Target, a hemerythrin-like domain-containing protein from an Acidobacteriota bacterium: MANQCIQHLLEEHRAAERVLDAFDAFLDRLEASPAWTAAHEEAFAPIRAFLAGHWPAHRQKEEQLFFPVLEAFLPRDAGPLEVLRGEFEEIAGETDRVLLSANLIAHGGVHAKTLHAFQRAARALCQLLRDHIYKVDRVLFPMVARQLPPEKDGELLAAMHAAGRSRATAGFRMRSS

Starting minibinder: MTKEQAKEALKVALDFFKHRPRKHSMKSTKSAFKELGPKLSEEDRKELKKEFKEAVKKYKKSQ

The target site combines a nonpolar surface (Phe73, Leu74, Pro75, Pro80, Val83, Leu84, Val139, Leu140, Met143) with charged residues, including Glu82, Glu87, Glu90 and Asp131. The binder meets it with two helices and their connecting loop. Below, residues numbered up to 63 are the binder's, and higher numbers are the target's. All structures and shifts in binding are computed, and none has been checked by experiment.

## Round 1

What does V12F/F16Y do to the starting design?

Prediction: The variant binds far worse, with no reliable pose. Val12 and Phe16, on the first helix, originally rest against Pro80, Val139 and neighboring nonpolar residues. A bulkier side chain or an added hydroxyl may fit poorly there.

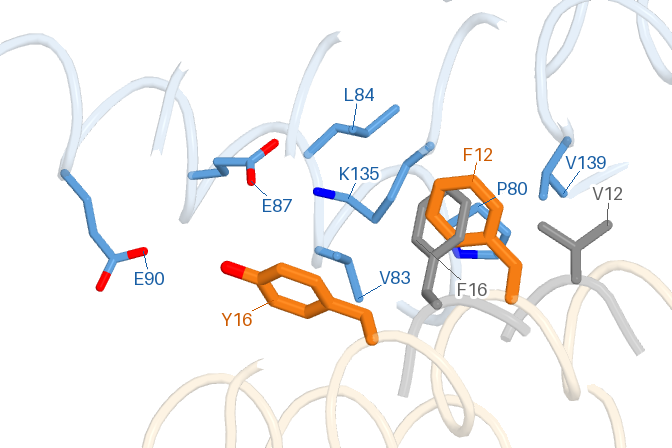
V12F/F16Y near Pro80, Val83 and Val139, with old side chains gray, new ones orange and target residues blue. In every panel, a dashed line is a polar contact in that particular model; the text follows the consensus of the predictions, so the two can differ.

## Round 2

How does the starting design respond to H19K/E35D?

Prediction: Affinity decreases sharply, and the binder's placement is uncertain. His19 originally hydrogen-bonds to Asp131 and lies against Tyr134 and Lys135, an arrangement flexible lysine may not reproduce. Glu35, on the second helix, only grazes the target.

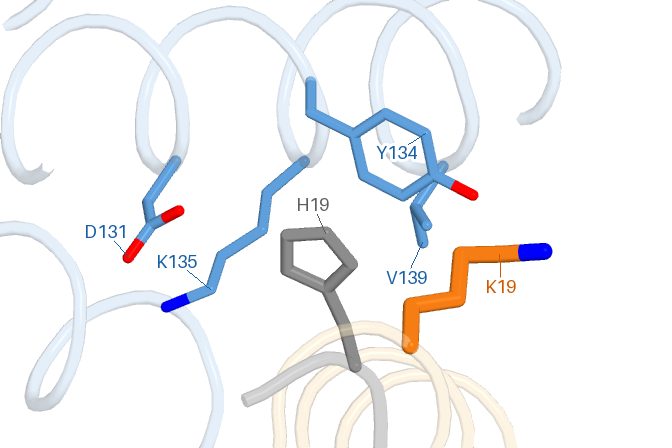
H19K beside Asp131, Tyr134 and Lys135.

## Round 3

What follows from F16L/R22A?

Prediction: This is a much poorer binder, again without a dependable pose. Leucine offers less surface than Phe16, and alanine cannot form the salt bridges from loop residue Arg22 to Glu87 and Glu90. Either loss could matter.

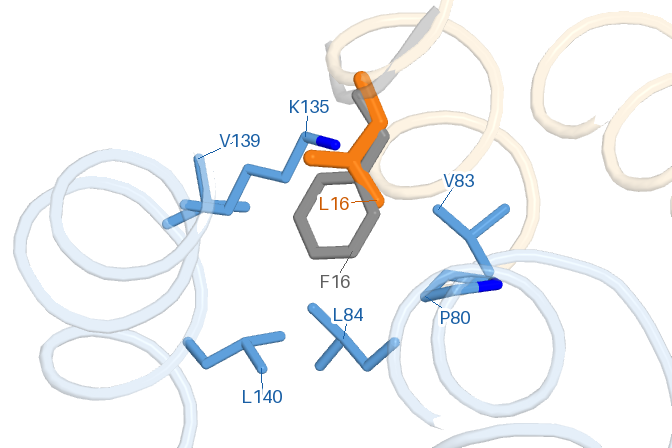
F16L near Pro80, Val83 and Leu84, with the variant laid onto the earlier pose.

## Round 4

What about S31A/A32L, on the second helix?

Prediction: Binding strengthens, and both changes are kept. Ala32 only skims Ala78 and Gly79, whereas leucine packs against them and Pro75, plausibly filling spare room. Position 31 stays peripheral, while His24 gains a hydrogen bond to Glu82.

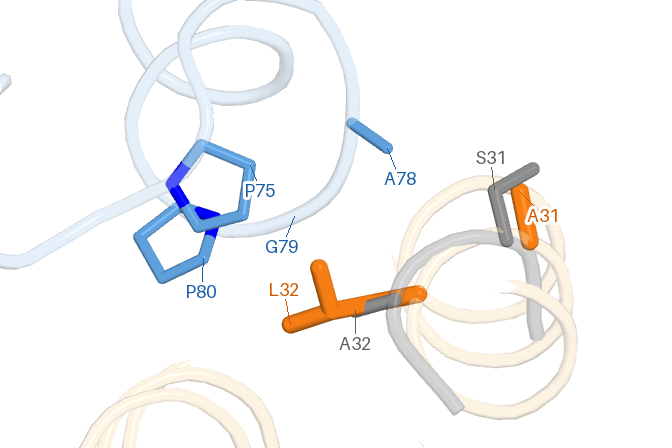
S31A/A32L beside Pro75, Ala78 and Gly79.

## Round 5

How does H24F/E35K compare with the best design so far?

Prediction: It binds better, and the pair carries forward. On the second helix, Phe24 gives up histidine's hydrogen bond but extends its packing from Glu82 and Val83 to Gly86. Lys35 touches Pro75 as glutamate did, and its charge may better suit nearby Asp77.

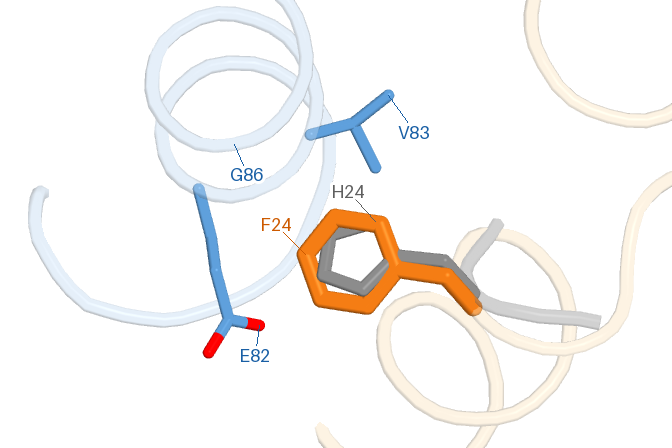
H24F beside Glu82, Val83 and Gly86.

## Round 6

Where does A9F/L32W take the design?

Prediction: Affinity decreases greatly. Phe9 turns alanine's glancing contacts into packing on Phe73, Leu74 and Pro75, and Trp32 additionally reaches Pro80. However, Lys35 and Leu36 leave Pro75, and Ser28 loses its backbone hydrogen bond with Gly79. The large rings may displace the second helix.

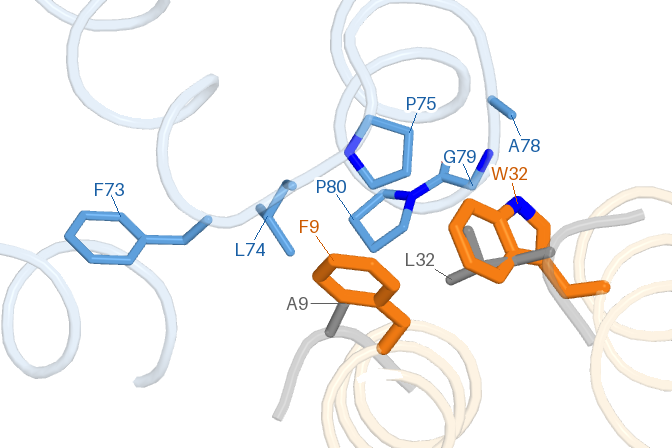
A9F/L32W near Phe73, Leu74, Pro75 and Pro80.

## Round 7

What happens with E8D/A13S/D15E/E42K?

Prediction: The result is a better binder and becomes the best design so far. Asp8, on the first helix, retains glutamate's Met143 contact and Arg146 salt bridge, adding a hydrogen bond to Gln147. Gln5 also bonds to Gln147 and joins Met1 against Phe73, although Phe16 loses Leu140 and Ser28 loses its backbone-to-backbone bond with Gly79.

Ser13 and Glu15 keep their predecessors' contacts with Pro80 and Val139, respectively, and position 42 makes no lasting contact. The added polar bonds may help, but no change is tested alone.

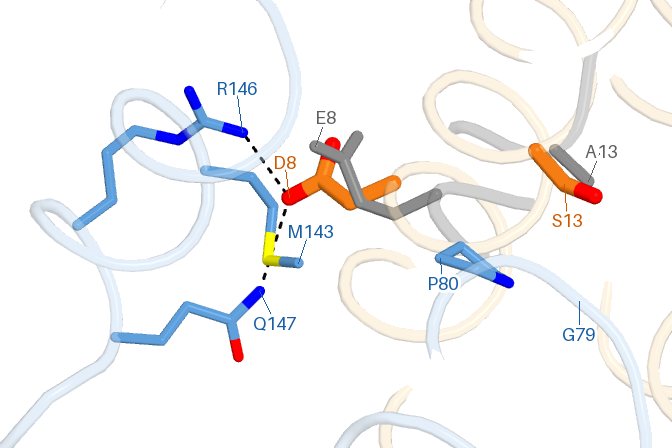
E8D/A13S near Pro80, Met143, Arg146 and Gln147.

## Round 8

What is the effect of R20M/K35Y?

Prediction: Binding weakens substantially. Met20, in the loop, still touches Asp131, and Tyr35 still touches Pro75, but the salt bridges from Arg20 to Asp131 and Lys35 to Asp77 disappear. Packing alone seems a poor substitute for charge pairing.

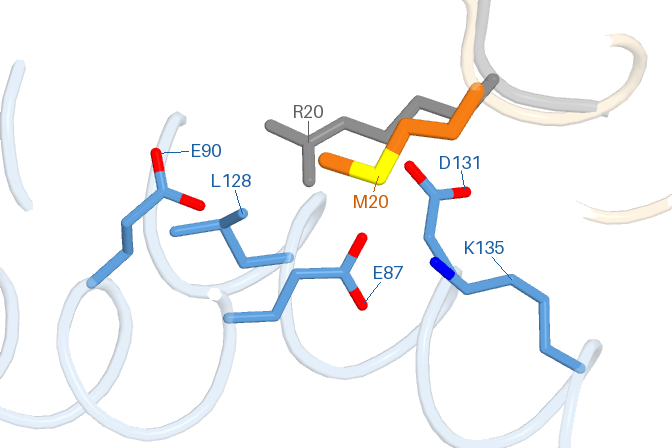
R20M near Asp131 and Lys135.

## Round 9

How does Q5E/F16W/S28H/L36K fare?

Prediction: It binds much worse. Glu5 lacks glutamine's bond to Gln147, His28 lacks serine's bond to Glu82, and Lys36 abandons leucine's contact with Pro75. Trp16 keeps phenylalanine's partners, but Asp8 loses Met143 and Gln147, perhaps because the larger ring shifts the helix.

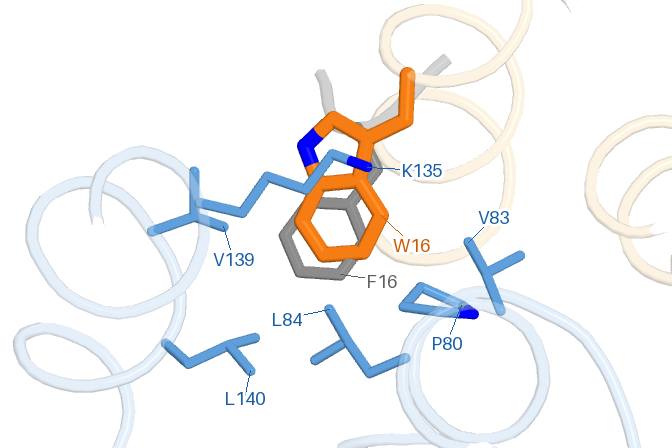
F16W among Pro80, Val83, Leu84 and Val139.

## Round 10

What comes of F16L/L32E?

Prediction: A large decrease in affinity follows. Leu16 misses Leu84 and Val139, which phenylalanine reaches. Glu32 hydrogen-bonds to the Gly79 backbone but gives up Pro75. Both changes thin the nonpolar packing, a likely cost.

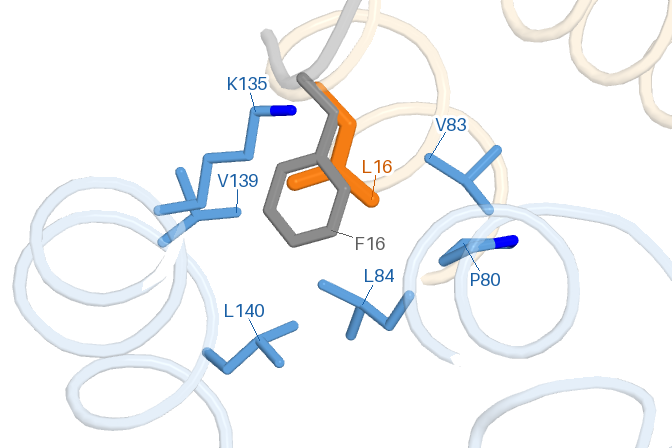
F16L near Pro80, Val83, Leu84 and Val139.

## Round 11

And M1R/V12A/L32A/L36Q?

Prediction: This variant is a far poorer binder. Ala12 only brushes Pro80, Val139 and Met143, where valine packs, and Ala32 similarly loosens its hold on Pro75, Ala78 and Gly79. Both seem too small. Arg1 trades Phe73 and Pro75 for a bond to the Ala72 backbone, while Gln36 stays on Pro75.

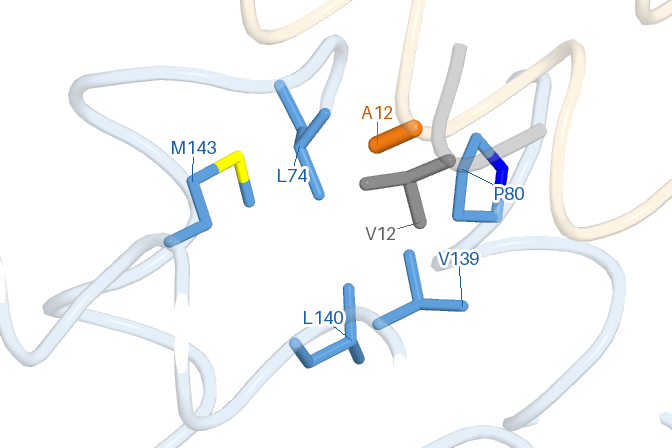
V12A near Pro80, Val139, Leu140 and Met143.

## Round 12

Which way does S13K/K35Y move binding?

Prediction: It weakens binding. Lys13 reaches beyond serine's partner Pro80 to Gly79 and Val83, yet Val12 loses Leu140 and Gln5 loses Gln147. Tyr35 again forfeits the Asp77 salt bridge, and the extra reach at 13 apparently does not compensate.

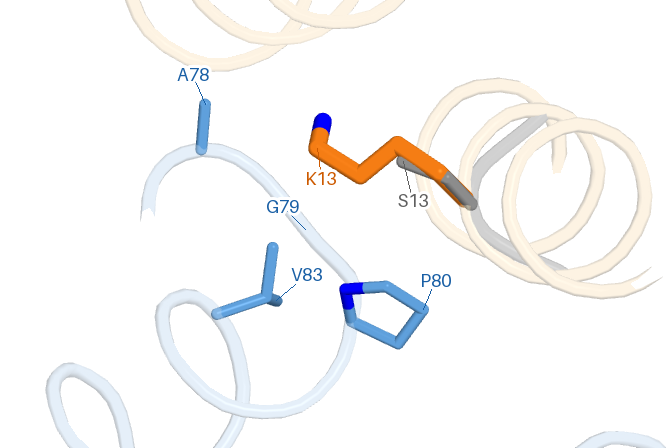
S13K beside Gly79, Pro80 and Val83.

## Round 13

What does V12M/S13T do to the first helix's fit?

Prediction: The design binds worse. Met12 gains Leu74 but loses Leu140, and Thr13 touches Gly79 instead of Pro80. The Gln5 bond to Gln147 and the Asp8 salt bridge to Arg146 also vanish, suggesting that the added bulk nudges the helix.

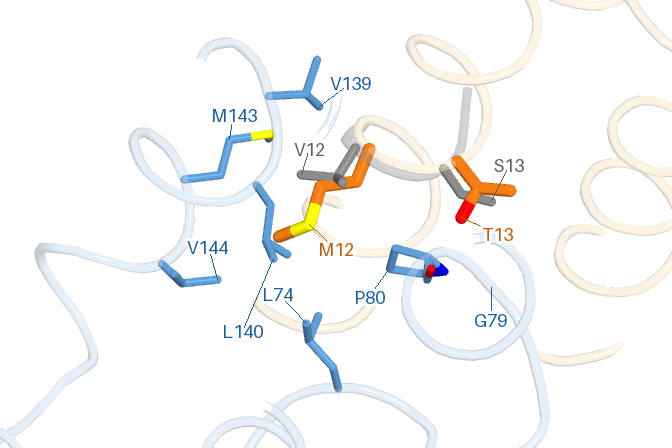
V12M/S13T near Leu74, Gly79, Pro80 and Leu140.

## Round 14

How does binding respond to M1I/H19N/R20Q/L32I?

Prediction: Affinity decreases steeply. Asn19 loses histidine's contacts with Asp131 and Tyr134. Gln20 hydrogen-bonds to Asp131 and Lys135 but lacks arginine's charge. Ile1 keeps only Phe73, and Ile32 only Pro75. Lys23 replaces Arg22 in pairing with Glu87, apparently too little to offset these losses.

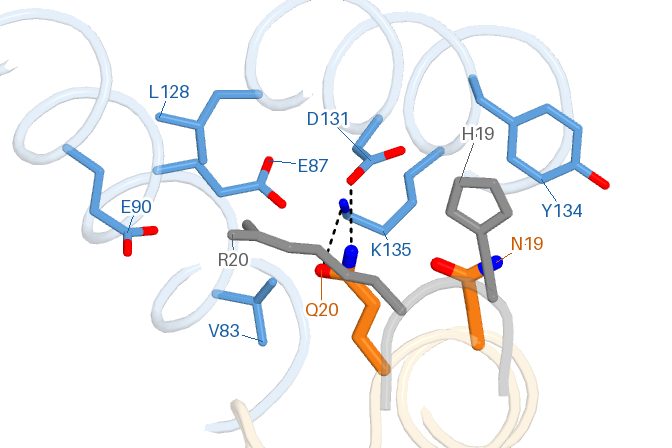
H19N/R20Q near Asp131, Tyr134 and Lys135.

## Round 15

What should we expect from K18R/E43K?

Prediction: Binding is about the same, so the pair is not adopted. Positions 18 and 43, on the first and third helices, make no sustained target contact before or after, which probably explains the tolerance.

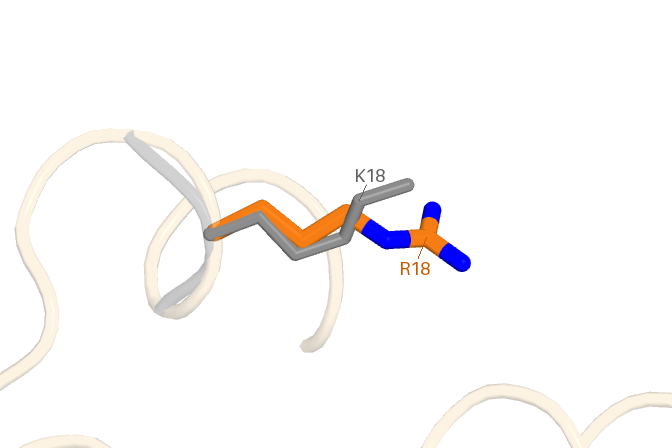
K18R, with no target residue close enough to be drawn.

## Round 16

What results from R20N/R22N/F24H/S28F?

Prediction: The variant binds far worse. The asparagines remove the loop's salt bridges to Asp131, Glu87 and Glu90, a plausible major cost, although Asn20 bonds to Lys135. His24 exchanges phenylalanine's packing for a bond to Glu82. Phe28 spreads over Pro75, Ala78, Gly79 and Pro80 but loses serine's hydrogen bonds.

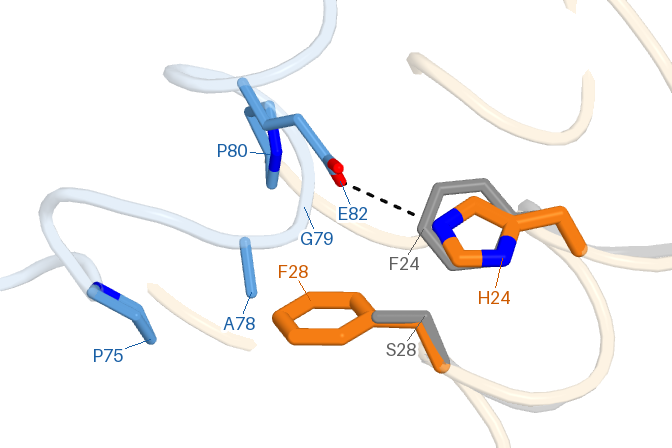
F24H/S28F near Pro75, Pro80 and Glu82, with the old binder laid onto the new pose.

## Round 17

How does Q5E/D8K/F24Y/L36H turn out?

Prediction: Binding is greatly weakened. Neither Glu5 nor Lys8 bonds to Gln147, and lysine's positive charge cannot pair with Arg146. Tyr24 bonds to the Glu82 backbone but loses Gly86, while His36 only skirts Pro75. The lost polar links probably contribute.

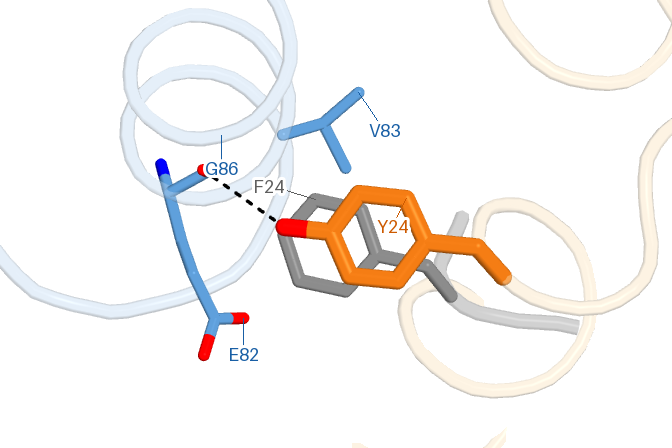
F24Y beside Glu82, Val83 and Gly86.

## What this target wants

The overall best comes from round 7 and carries E8D/A13S/D15E/H24F/S31A/A32L/E35K/E42K. It is predicted to bind far better than the start, with a confidently modelled interface.

Final design: MTKEQAKDALKVSLEFFKHRPRKFSMKSTKALFKKLGPKLSKEDRKELKKEFKEAVKKYKKSQ

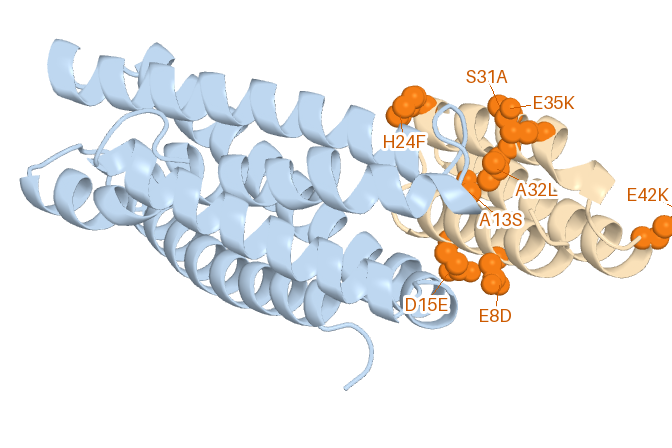
The final complex, with the target pale blue, the binder pale orange and side chains that differ from the start as orange spheres.

Because changes always come in groups, preferences at individual positions are inferences. The predictions favor well-sized nonpolar side chains: Val12 and Phe16 against Pro80 and Val139, Phe24 over Val83 and Gly86, and Leu32 and Leu36 at Pro75, with Met1 on Phe73 and small residues at 9 and 13.

Around this core, they favor complementary charges: Asp8 for Arg146, Arg20 for Asp131, Arg22 for Glu87 and Glu90, and Lys35 for Asp77. Hydrogen bonds from Gln5 to Gln147, His19 to Asp131 and Ser28 to Glu82 complete the interface. The predictions argue against removing those charges, shrinking or enlarging positions 12, 16 and 32, and adding bulk that gains contacts locally while disturbing neighbors.